# Shaping a nanobody against a Coriobacteriia protein

An aspartate sits at the heart of this binding site, on a helix lined with glutamates. It belongs to the target, a pyridoxamine 5'-phosphate oxidase N-terminal domain-containing protein from Coriobacteriia.

Target sequence: MTNTAAYEALEEIVDYLTGIPAWFLATIDESDATQPRVRPFSFAAAEQGKLWFSTSRDKDVYRELAHNPKFELSGWKPGEYWIVVTGQADLADDASASAALRQAGFEHMAGIGEHHDSPDDDRLVYFSVRNGIAHMRDIDGSERTLTF

Starting nanobody: QVQLVESGGGLVQPGGSLRLSCAASGSTSIMGPVGWYRQAPGKQRELVAHILTSGYARYADSVKGRFTISRDNAKNTVYLQMNSLKPEDTAVYYCNERPRIVRGNLFYYSSEYDSWGQGTQVTVSS

Predicted starting complex, target first:
Amino acid sequence: MTNTAAYEALEEIVDYLTGIPAWFLATIDESDATQPRVRPFSFAAAEQGKLWFSTSRDKDVYRELAHNPKFELSGWKPGEYWIVVTGQADLADDASASAALRQAGFEHMAGIGEHHDSPDDDRLVYFSVRNGIAHMRDIDGSERTLTF
Amino acid sequence: QVQLVESGGGLVQPGGSLRLSCAASGSTSIMGPVGWYRQAPGKQRELVAHILTSGYARYADSVKGRFTISRDNAKNTVYLQMNSLKPEDTAVYYCNERPRIVRGNLFYYSSEYDSWGQGTQVTVSS
């Protein structure tokens, strides 16, 4: 993947995901590898060639990703293509989350009514995506694939 | 405050062409992703075309092959080239953006559109 193609993928993905109220991220259950789990997400940002999401140490999704980092998400904007993104969560990358990322995520959570004490609230976890693949599918069956 | 200003509308015969412009006046920031929308009387506003800051474009099915959205980041302007116009394309056309929010190397996009402008009227009639 060229650097330009990766930046274009990140811009499209972040544009799409932040343009809908919620998108749904699926994981594998911590104890039963045959049981999918899914819940809404709403925060997405790009920094230094990486796609970033947020979660909380208190949530099942955090433990599920810590056990198996593979995820798949899906979102749909009426009148637009259907997006699917697969990848692996890098939870250790939280240690590298910038002050800007922490501030943006803190403000986002406050905006959707979730209380945290500060941008550095240790319940907030930011993770990046490794080996990302995005599929954009139109109603007519046509499809594009981007890697990042 | 930044305003997006639509221009280029007019009266044209079926089969004709128009080029609409969406310009950001009073701003030095590059526009984020921009959508062109249209609203016919008694109908809801609908997305016609959308363009990312990279230039990647997406179109409503009703205009694919006839309309082309493009951007010139140096002029901070987005265009909608409308060819093969049909009476069904008659509407007020609006542009809007979800502002790109940048903090150092971090970027994301607002989930909210700015205020809608006055729009530009396109009328396709014999």
């Amino acid at each position: 993947m060229t650097n330009t193609a990766a930046y274009e993928a990140l811009e499209e993905i972040v544009d799409y995901l932040t343009g809908i109220p919620a998108w749904f991220l699926a994981t594998i259950d911590e104890s039963d590898a045959t049981q999918p789990r899914v819940r809404p997400f709403s925060f997405a940002a790009a920094e230094q060639g990486k796609l970033w999401f947020s979660t909380s140490r208190d949530k099942d999704v955090y433990r599920e990703l810590a056990h198996n980092p593979k995820f798949e998400l899906s979102g749909w904007k009426p009148g637009e293509y259907w997006i699917v993104v697969t990848g692996q969560a890098d939870l250790a990358d939280d240690a590298s989350a910038s002050a800007a990322l922490r501030q943006a995520g803190f403000e986002h959570m406050a905006g959707i009514g979730e209380h945290h004490d500060s941008p550095d609230d240790d319940r907030l976890v930011y993770f990046s995506v490794r080996n990302g693949i995005a599929h954009m599918r139109d109603i007519d069956g046509s499809e594009r694939t981007l890697t990042f | 405050q930044v305003q997006l200003v639509e221009s280029g509308g007019g009266l044209v015969q079926p089969g004709g062409s128009l080029r609409l412009s969406c310009a950001a006046s009073g701003s030095t920031s590059i526009m984020g992703p921009v959508g062109w929308y249209r609203q016919a009387p008694g109908k809801q506003r609908e997305l016609v075309a959308h363009i990312l800051t990279s230039g990647y474009a997406r179109y409503a099915d009703s205009v694919k092959g006839r309309f082309t959205i493009s951007r010139d980041n140096a002029k901070n302007t987005v265009y909608l080239q409308m060819n093969s116009l049909k009476p069904e394309d008659t509407a007020v056309y609006y542009c809007n953006e979800r502002p790109r929010i940048v903090r150092g190397n971090l970027f994301y996009y607002s989930s909210e559109y700015d205020s809608w402008g006055q729009g530009t009227q396109v009328t396709v009639s014999s």

Every structure and binding effect here comes from computation rather than measurement. Numbering runs sequentially along each chain, without an antibody scheme, and all mutations are in the nanobody.

## Design 1: Y109I

The binder's CDR3 residue Tyr109 rests against target Val14 and Asp15. What happens with isoleucine?

Y109I ranks lower than the starting design, which is kept. No reliable binding pose emerges, perhaps because a branched chain cannot cover the helix as a flat ring does.

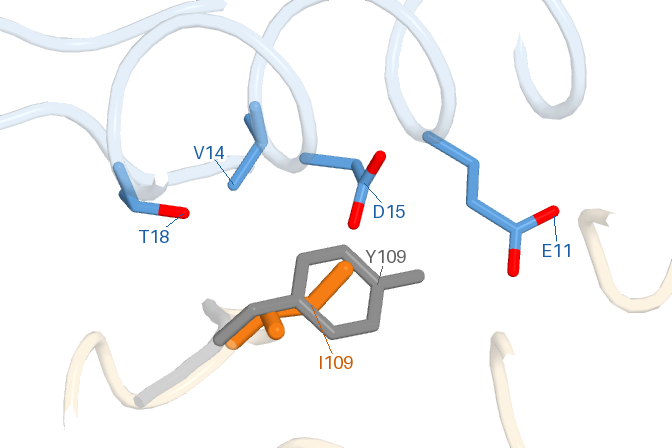
Y109I, with the old side chain gray, the new one orange, and target Glu11, Val14, Asp15 and Thr18 blue. These views use one predicted model apiece and draw its polar contacts as dashes; some don't hold up in repeat predictions, and the text doesn't count them.

## Design 2: S54D

In CDR2, Ser54 touches target Glu8. How does aspartate compare?

The ranking is essentially unchanged, and serine stays. Asp54 still touches Glu8 despite their like charges, while contacts gained and lost elsewhere may balance out.

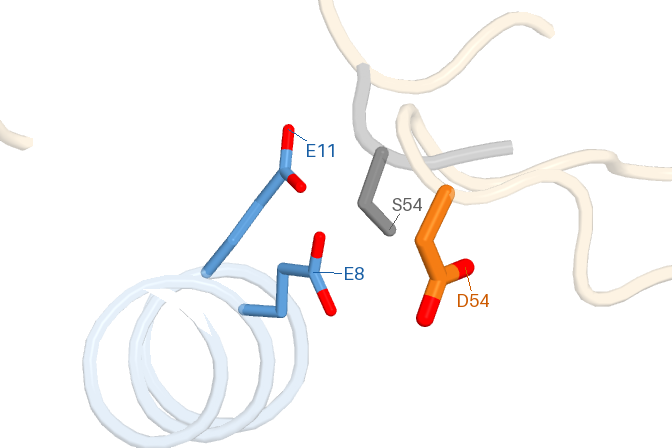
S54D beside target Glu8 and Glu11.

## Design 3: Y109Q

What if glutamine replaces Tyr109 against target Val14 and Asp15?

Predicted affinity falls sharply. The nanobody cannot be placed with confidence, suggesting that a flexible amide is a poor substitute for the ring.

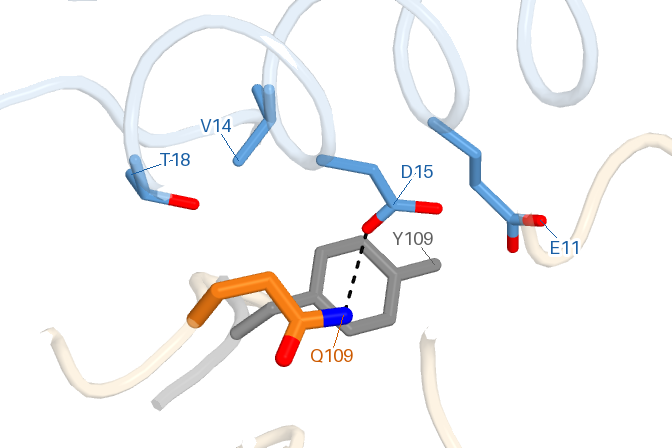
Y109Q with target Val14 and Asp15.

## Design 4: L106R

Leu106 in CDR3 nestles among target Ala45, Glu47, Ala100 and Leu101. How does arginine fare there?

It scores far below the starting design. No convincing complex forms, plausibly because this mostly nonpolar patch accommodates a long, charged chain poorly.

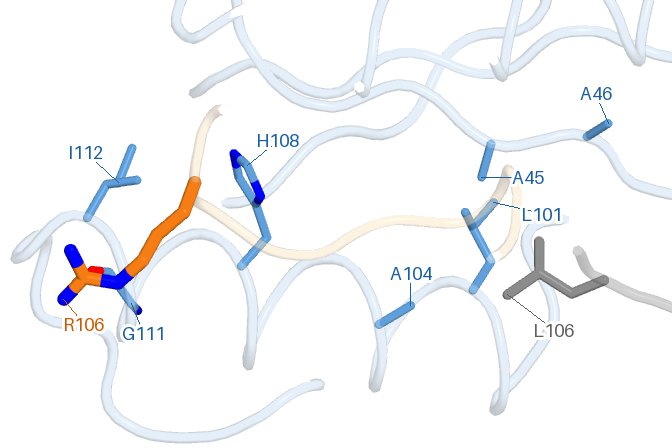
L106R laid onto the earlier pose, near target Ala45, Leu101 and Ala104.

## Design 5: R100K

The binder's Arg100, in CDR3, only grazes target Glu11. Does lysine make a difference?

R100K ranks higher and becomes the best design so far. Lys100 forms a salt bridge with Glu11, while binder Thr53 loses its hydrogen bond to that residue. Lysine's compact charged tip may meet the carboxylate more easily.

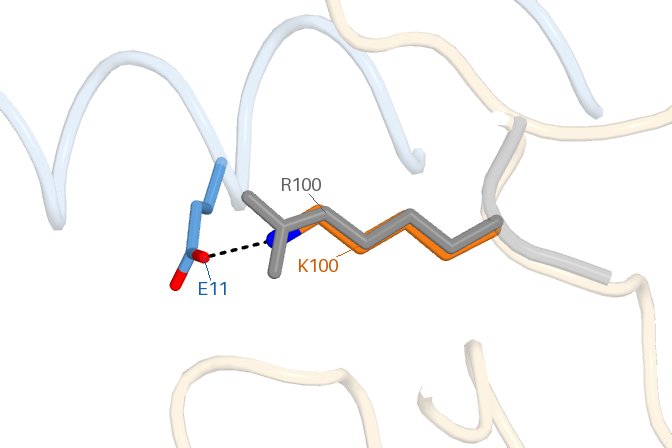
R100K beside target Glu11.

## Design 6: F107H

Phe107 in CDR3 contacts target Leu10, Glu11 and Ala46, and shares a backbone hydrogen bond with Ala46. What does histidine do here?

F107H is predicted to diminish binding greatly and is dropped. The pose becomes uncertain. Histidine could make the same backbone bond, so its smaller, more polar ring is the likely cause.

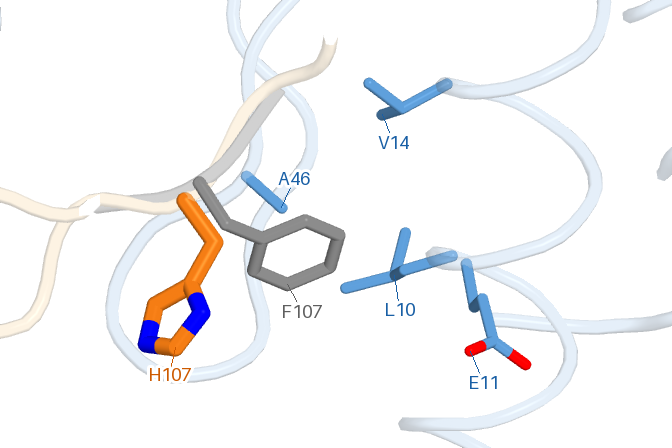
F107H among target Leu10, Glu11, Val14 and Ala46.

## Design 7: Y109H

Binder Tyr109 now has a backbone hydrogen bond to target Thr18, besides touching Val14 and Asp15. How does histidine compare?

This design ranks far below the best design so far. His109 finds no lasting contact, the nanobody shifts, and its Arg98 loses hydrogen bonds to target Asp15 and Thr18. New bonds from binder His50 and Thr53 apparently cannot compensate.

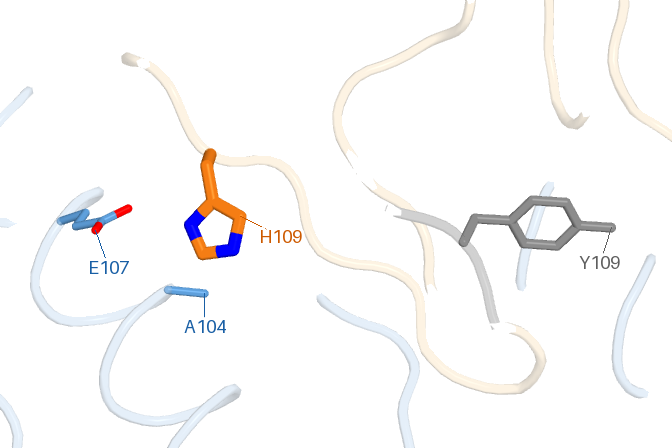
Y109H near target Ala104 and Glu107, with the old binder laid onto the new pose.

## Design 8: T53N

Thr53 in CDR2 makes a backbone hydrogen bond to target Asp15. What changes with asparagine?

Predicted affinity holds about level, so threonine remains. Asn53 makes a backbone bond to target Glu11 instead, possibly an even trade.

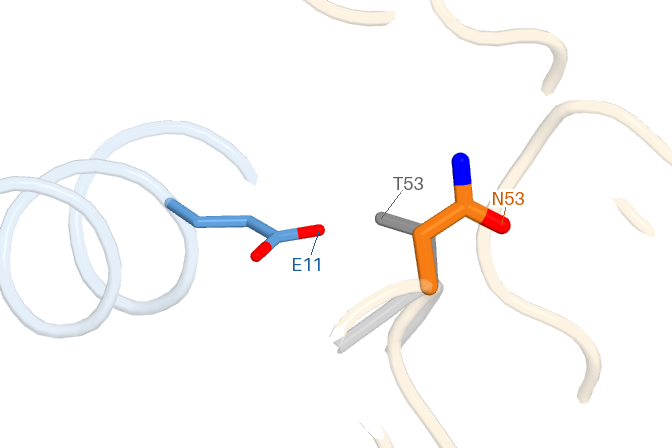
T53N near target Glu11, with the old binder laid onto the new pose.

## Design 9: Y109R

What if arginine takes over from Tyr109 beside target Val14, Asp15 and Thr18?

Y109R scores far below the best design so far. It yields no trustworthy pose, suggesting that a positive charge near Asp15 cannot replace the ring's packing.

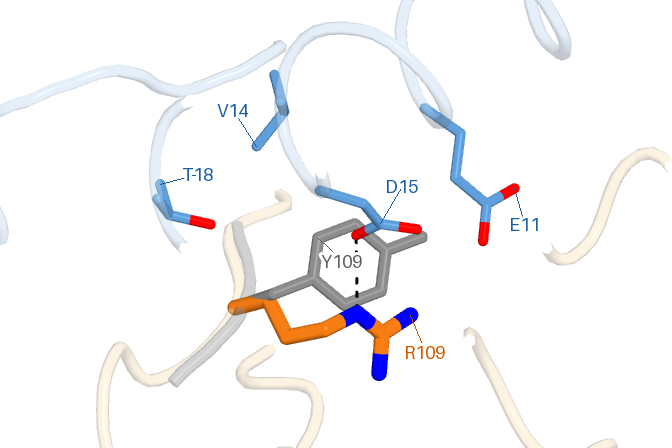
Y109R with target Glu11, Val14 and Asp15.

## Design 10: Y108K

Tyr108 in CDR3 lies against target Ala45 and Ala104. How does lysine fare?

Predicted affinity falls steeply, and tyrosine stays. The binding arrangement is left unresolved. The alanines' methyl groups probably suit a broad ring better than a charged chain.

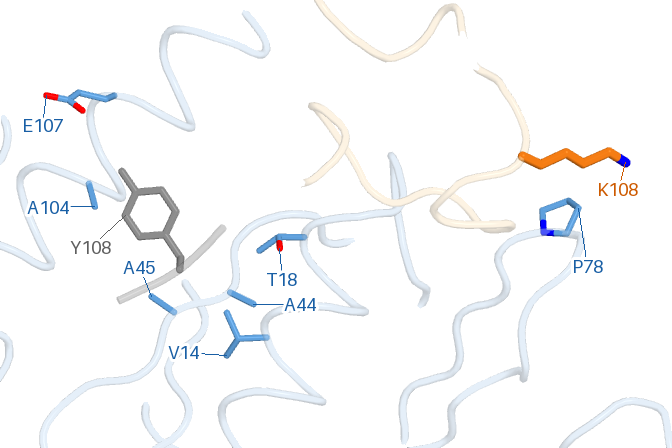
Y108K laid onto the earlier pose, near target Ala45, Ala104 and Glu107.

## Design 11: R58G

Arg58 in CDR2 leans on target Glu80. What follows when glycine removes the side chain?

R58G ranks lower and is set aside. Gly58 has no steady partner, and binder Leu52 and Leu106 lose touch with target Asp15 and Ala45, respectively. Arginine's reach and charge may help seat the nanobody.

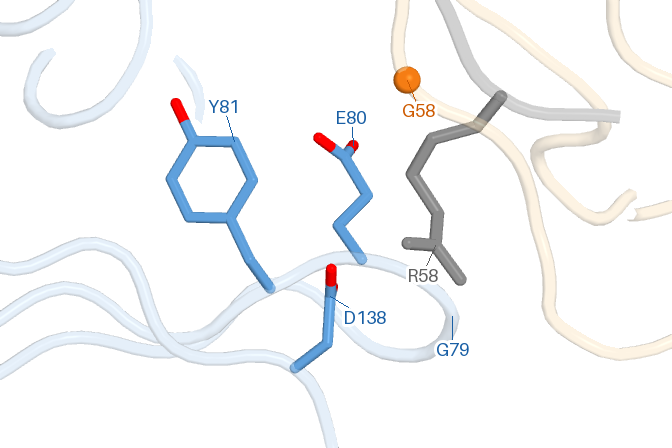
R58G near target Glu80, Tyr81 and Asp138.

## Design 12: Y109G

What does glycine do in place of Tyr109, next to target Val14, Asp15 and Thr18?

The mutation is predicted to diminish binding severely. No dependable pose remains. All the replacements tried here rank lower, isoleucine less drastically, which suggests a need for tyrosine's broad packing surface.

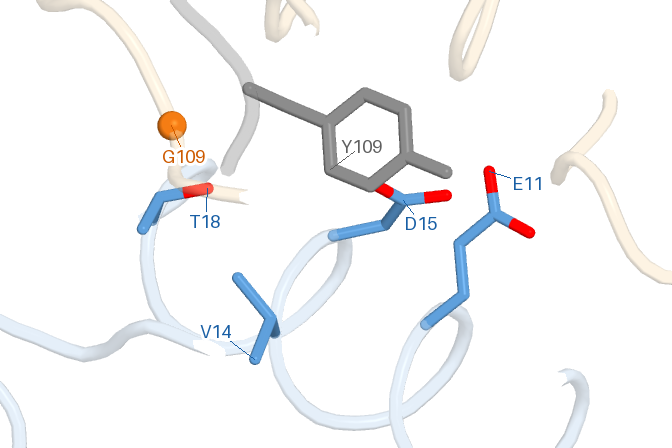
Y109G with target Val14, Asp15 and Thr18.

## Design 13: R98Y

Arg98 in CDR3 forms a salt bridge with target Asp15 and hydrogen bonds to its backbone and to Thr18. How does tyrosine compare?

It scores far below the best design so far. The complex is no longer confidently modelled, probably because neutral tyrosine cannot reproduce arginine's network of charge pairing and hydrogen bonds.

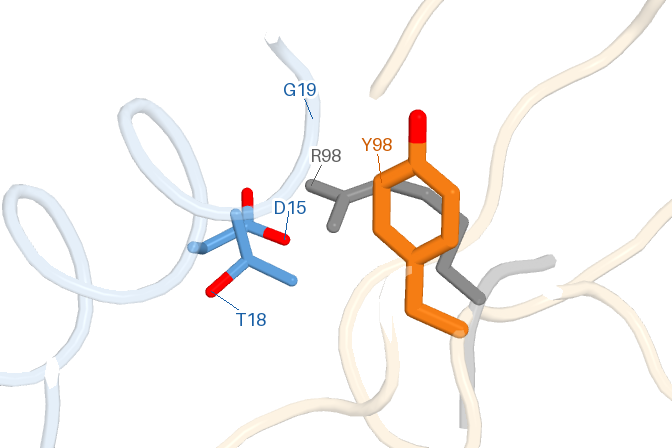
R98Y beside target Asp15, Thr18 and Gly19.

## Design 14: L106Y

What if tyrosine replaces Leu106 among target Ala45, Glu47, Ala100 and Leu101?

L106Y ranks much lower, so leucine is retained. Its placement on the target is doubtful. Together with the arginine result, this suggests a patch that disfavors larger, more polar side chains.

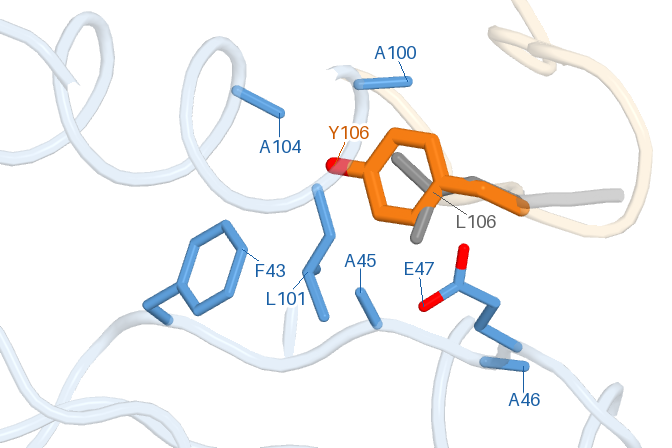
L106Y among target Ala45, Glu47, Ala100 and Leu101.

## Design 15: T53H

Binder Thr53 still has its backbone hydrogen bond to target Asp15. Does histidine change matters?

The two designs rank about equally, and threonine stays. His53 merely brushes target Glu11. As with asparagine, the side chain seems to matter little.

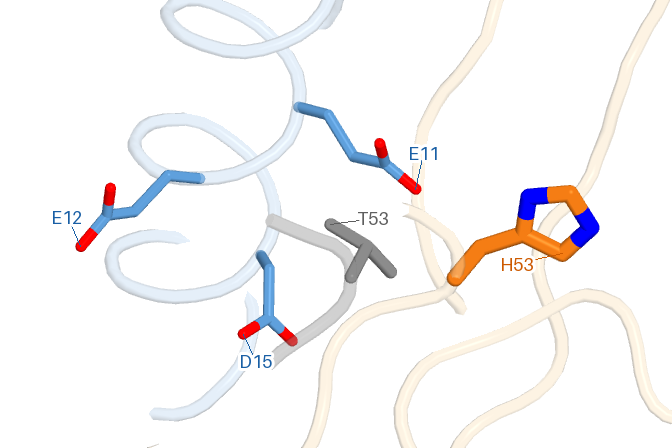
T53H near target Glu11, Glu12 and Asp15.

## Design 16: Y56R

Tyr56 in CDR2 touches target Tyr81 and Arg144 and hydrogen bonds to Asp138. What happens with arginine?

Predicted affinity rises, and Y56R joins R100K in the best design so far. Arg56 forms a salt bridge with target Glu12 and lies against Arg144 despite their like charges. Binder His50 gains a hydrogen bond to target Asp15, while binder Lys100 and Arg103 lose their salt bridges. The new pairings may outweigh those losses.

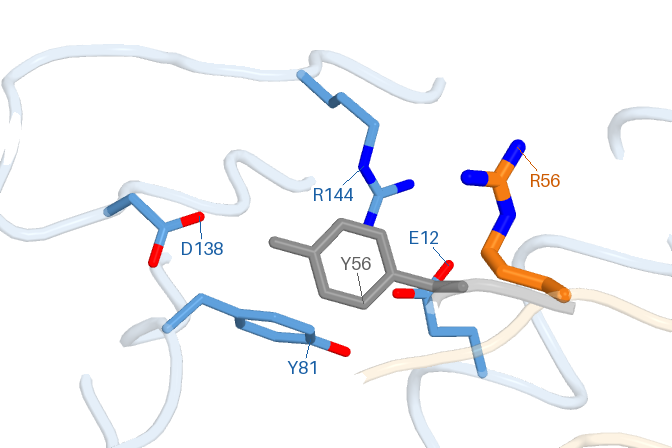
Y56R among target Glu12, Tyr81, Asp138 and Arg144.

## Design 17: V102E

Val102 in CDR3 has no steady contact with the target. What does glutamate do there?

V102E is predicted to boost binding and is carried forward. Glu102 also lacks a steady partner, and binder Tyr108 loses contacts with target Thr18, Phe43 and His108. The contacts do not explain this gain.

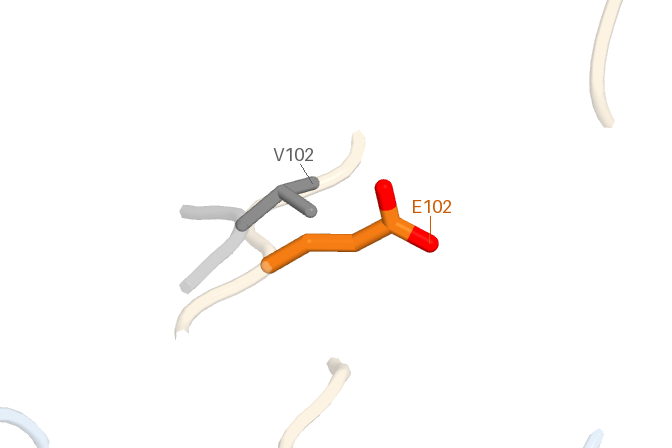
V102E, with no target residue close enough to draw.

## The final design

The best design overall combines Y56R, R100K and V102E. It ranks far higher than the start, with a confidently predicted interface.

Final sequence: QVQLVESGGGLVQPGGSLRLSCAASGSTSIMGPVGWYRQAPGKQRELVAHILTSGRARYADSVKGRFTISRDNAKNTVYLQMNSLKPEDTAVYYCNERPKIERGNLFYYSSEYDSWGQGTQVTVSS

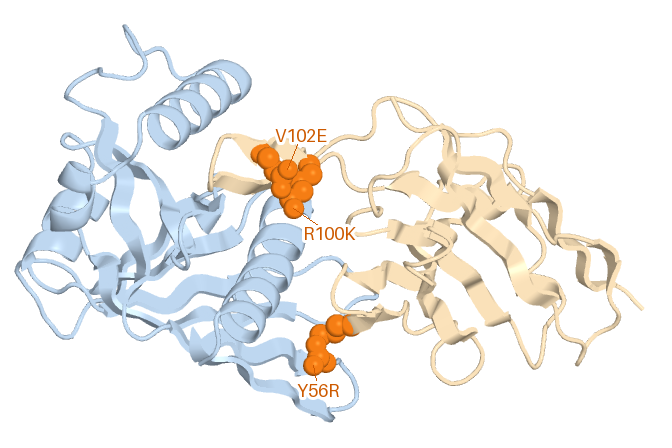
The final complex, with the target pale blue, the binder pale orange, and the Y56R, R100K and V102E side chains as orange spheres.

## What this target wants from a binder

The predictions favor a nonpolar and aromatic stretch in CDR3: Leu106 against target Ala100 and Leu101, Phe107 against Leu10 and Ala46, Tyr108 against Ala45 and Ala104, and Tyr109 against Val14 and Asp15.

They also favor positive side chains facing the target's acidic residues. In the final model, binder Arg98 pairs with target Asp15, Arg56 with Glu12, and Arg58 with Asp15 and Glu80. Lysine is preferred to arginine at binder position 100, although it ends up hydrogen bonding to target Tyr7 rather than pairing with Glu11. Glutamate is favored at binder position 102 for no evident reason, and positions 53 and 54 tolerate the mutations tried.

The predictions argue against removing the binder's Arg58 or Arg98, enlarging Leu106, or trading the rings at positions 107 to 109 for smaller or more polar side chains. Even on this acidic target, positive charge is disfavored at binder positions 106, 108 and 109.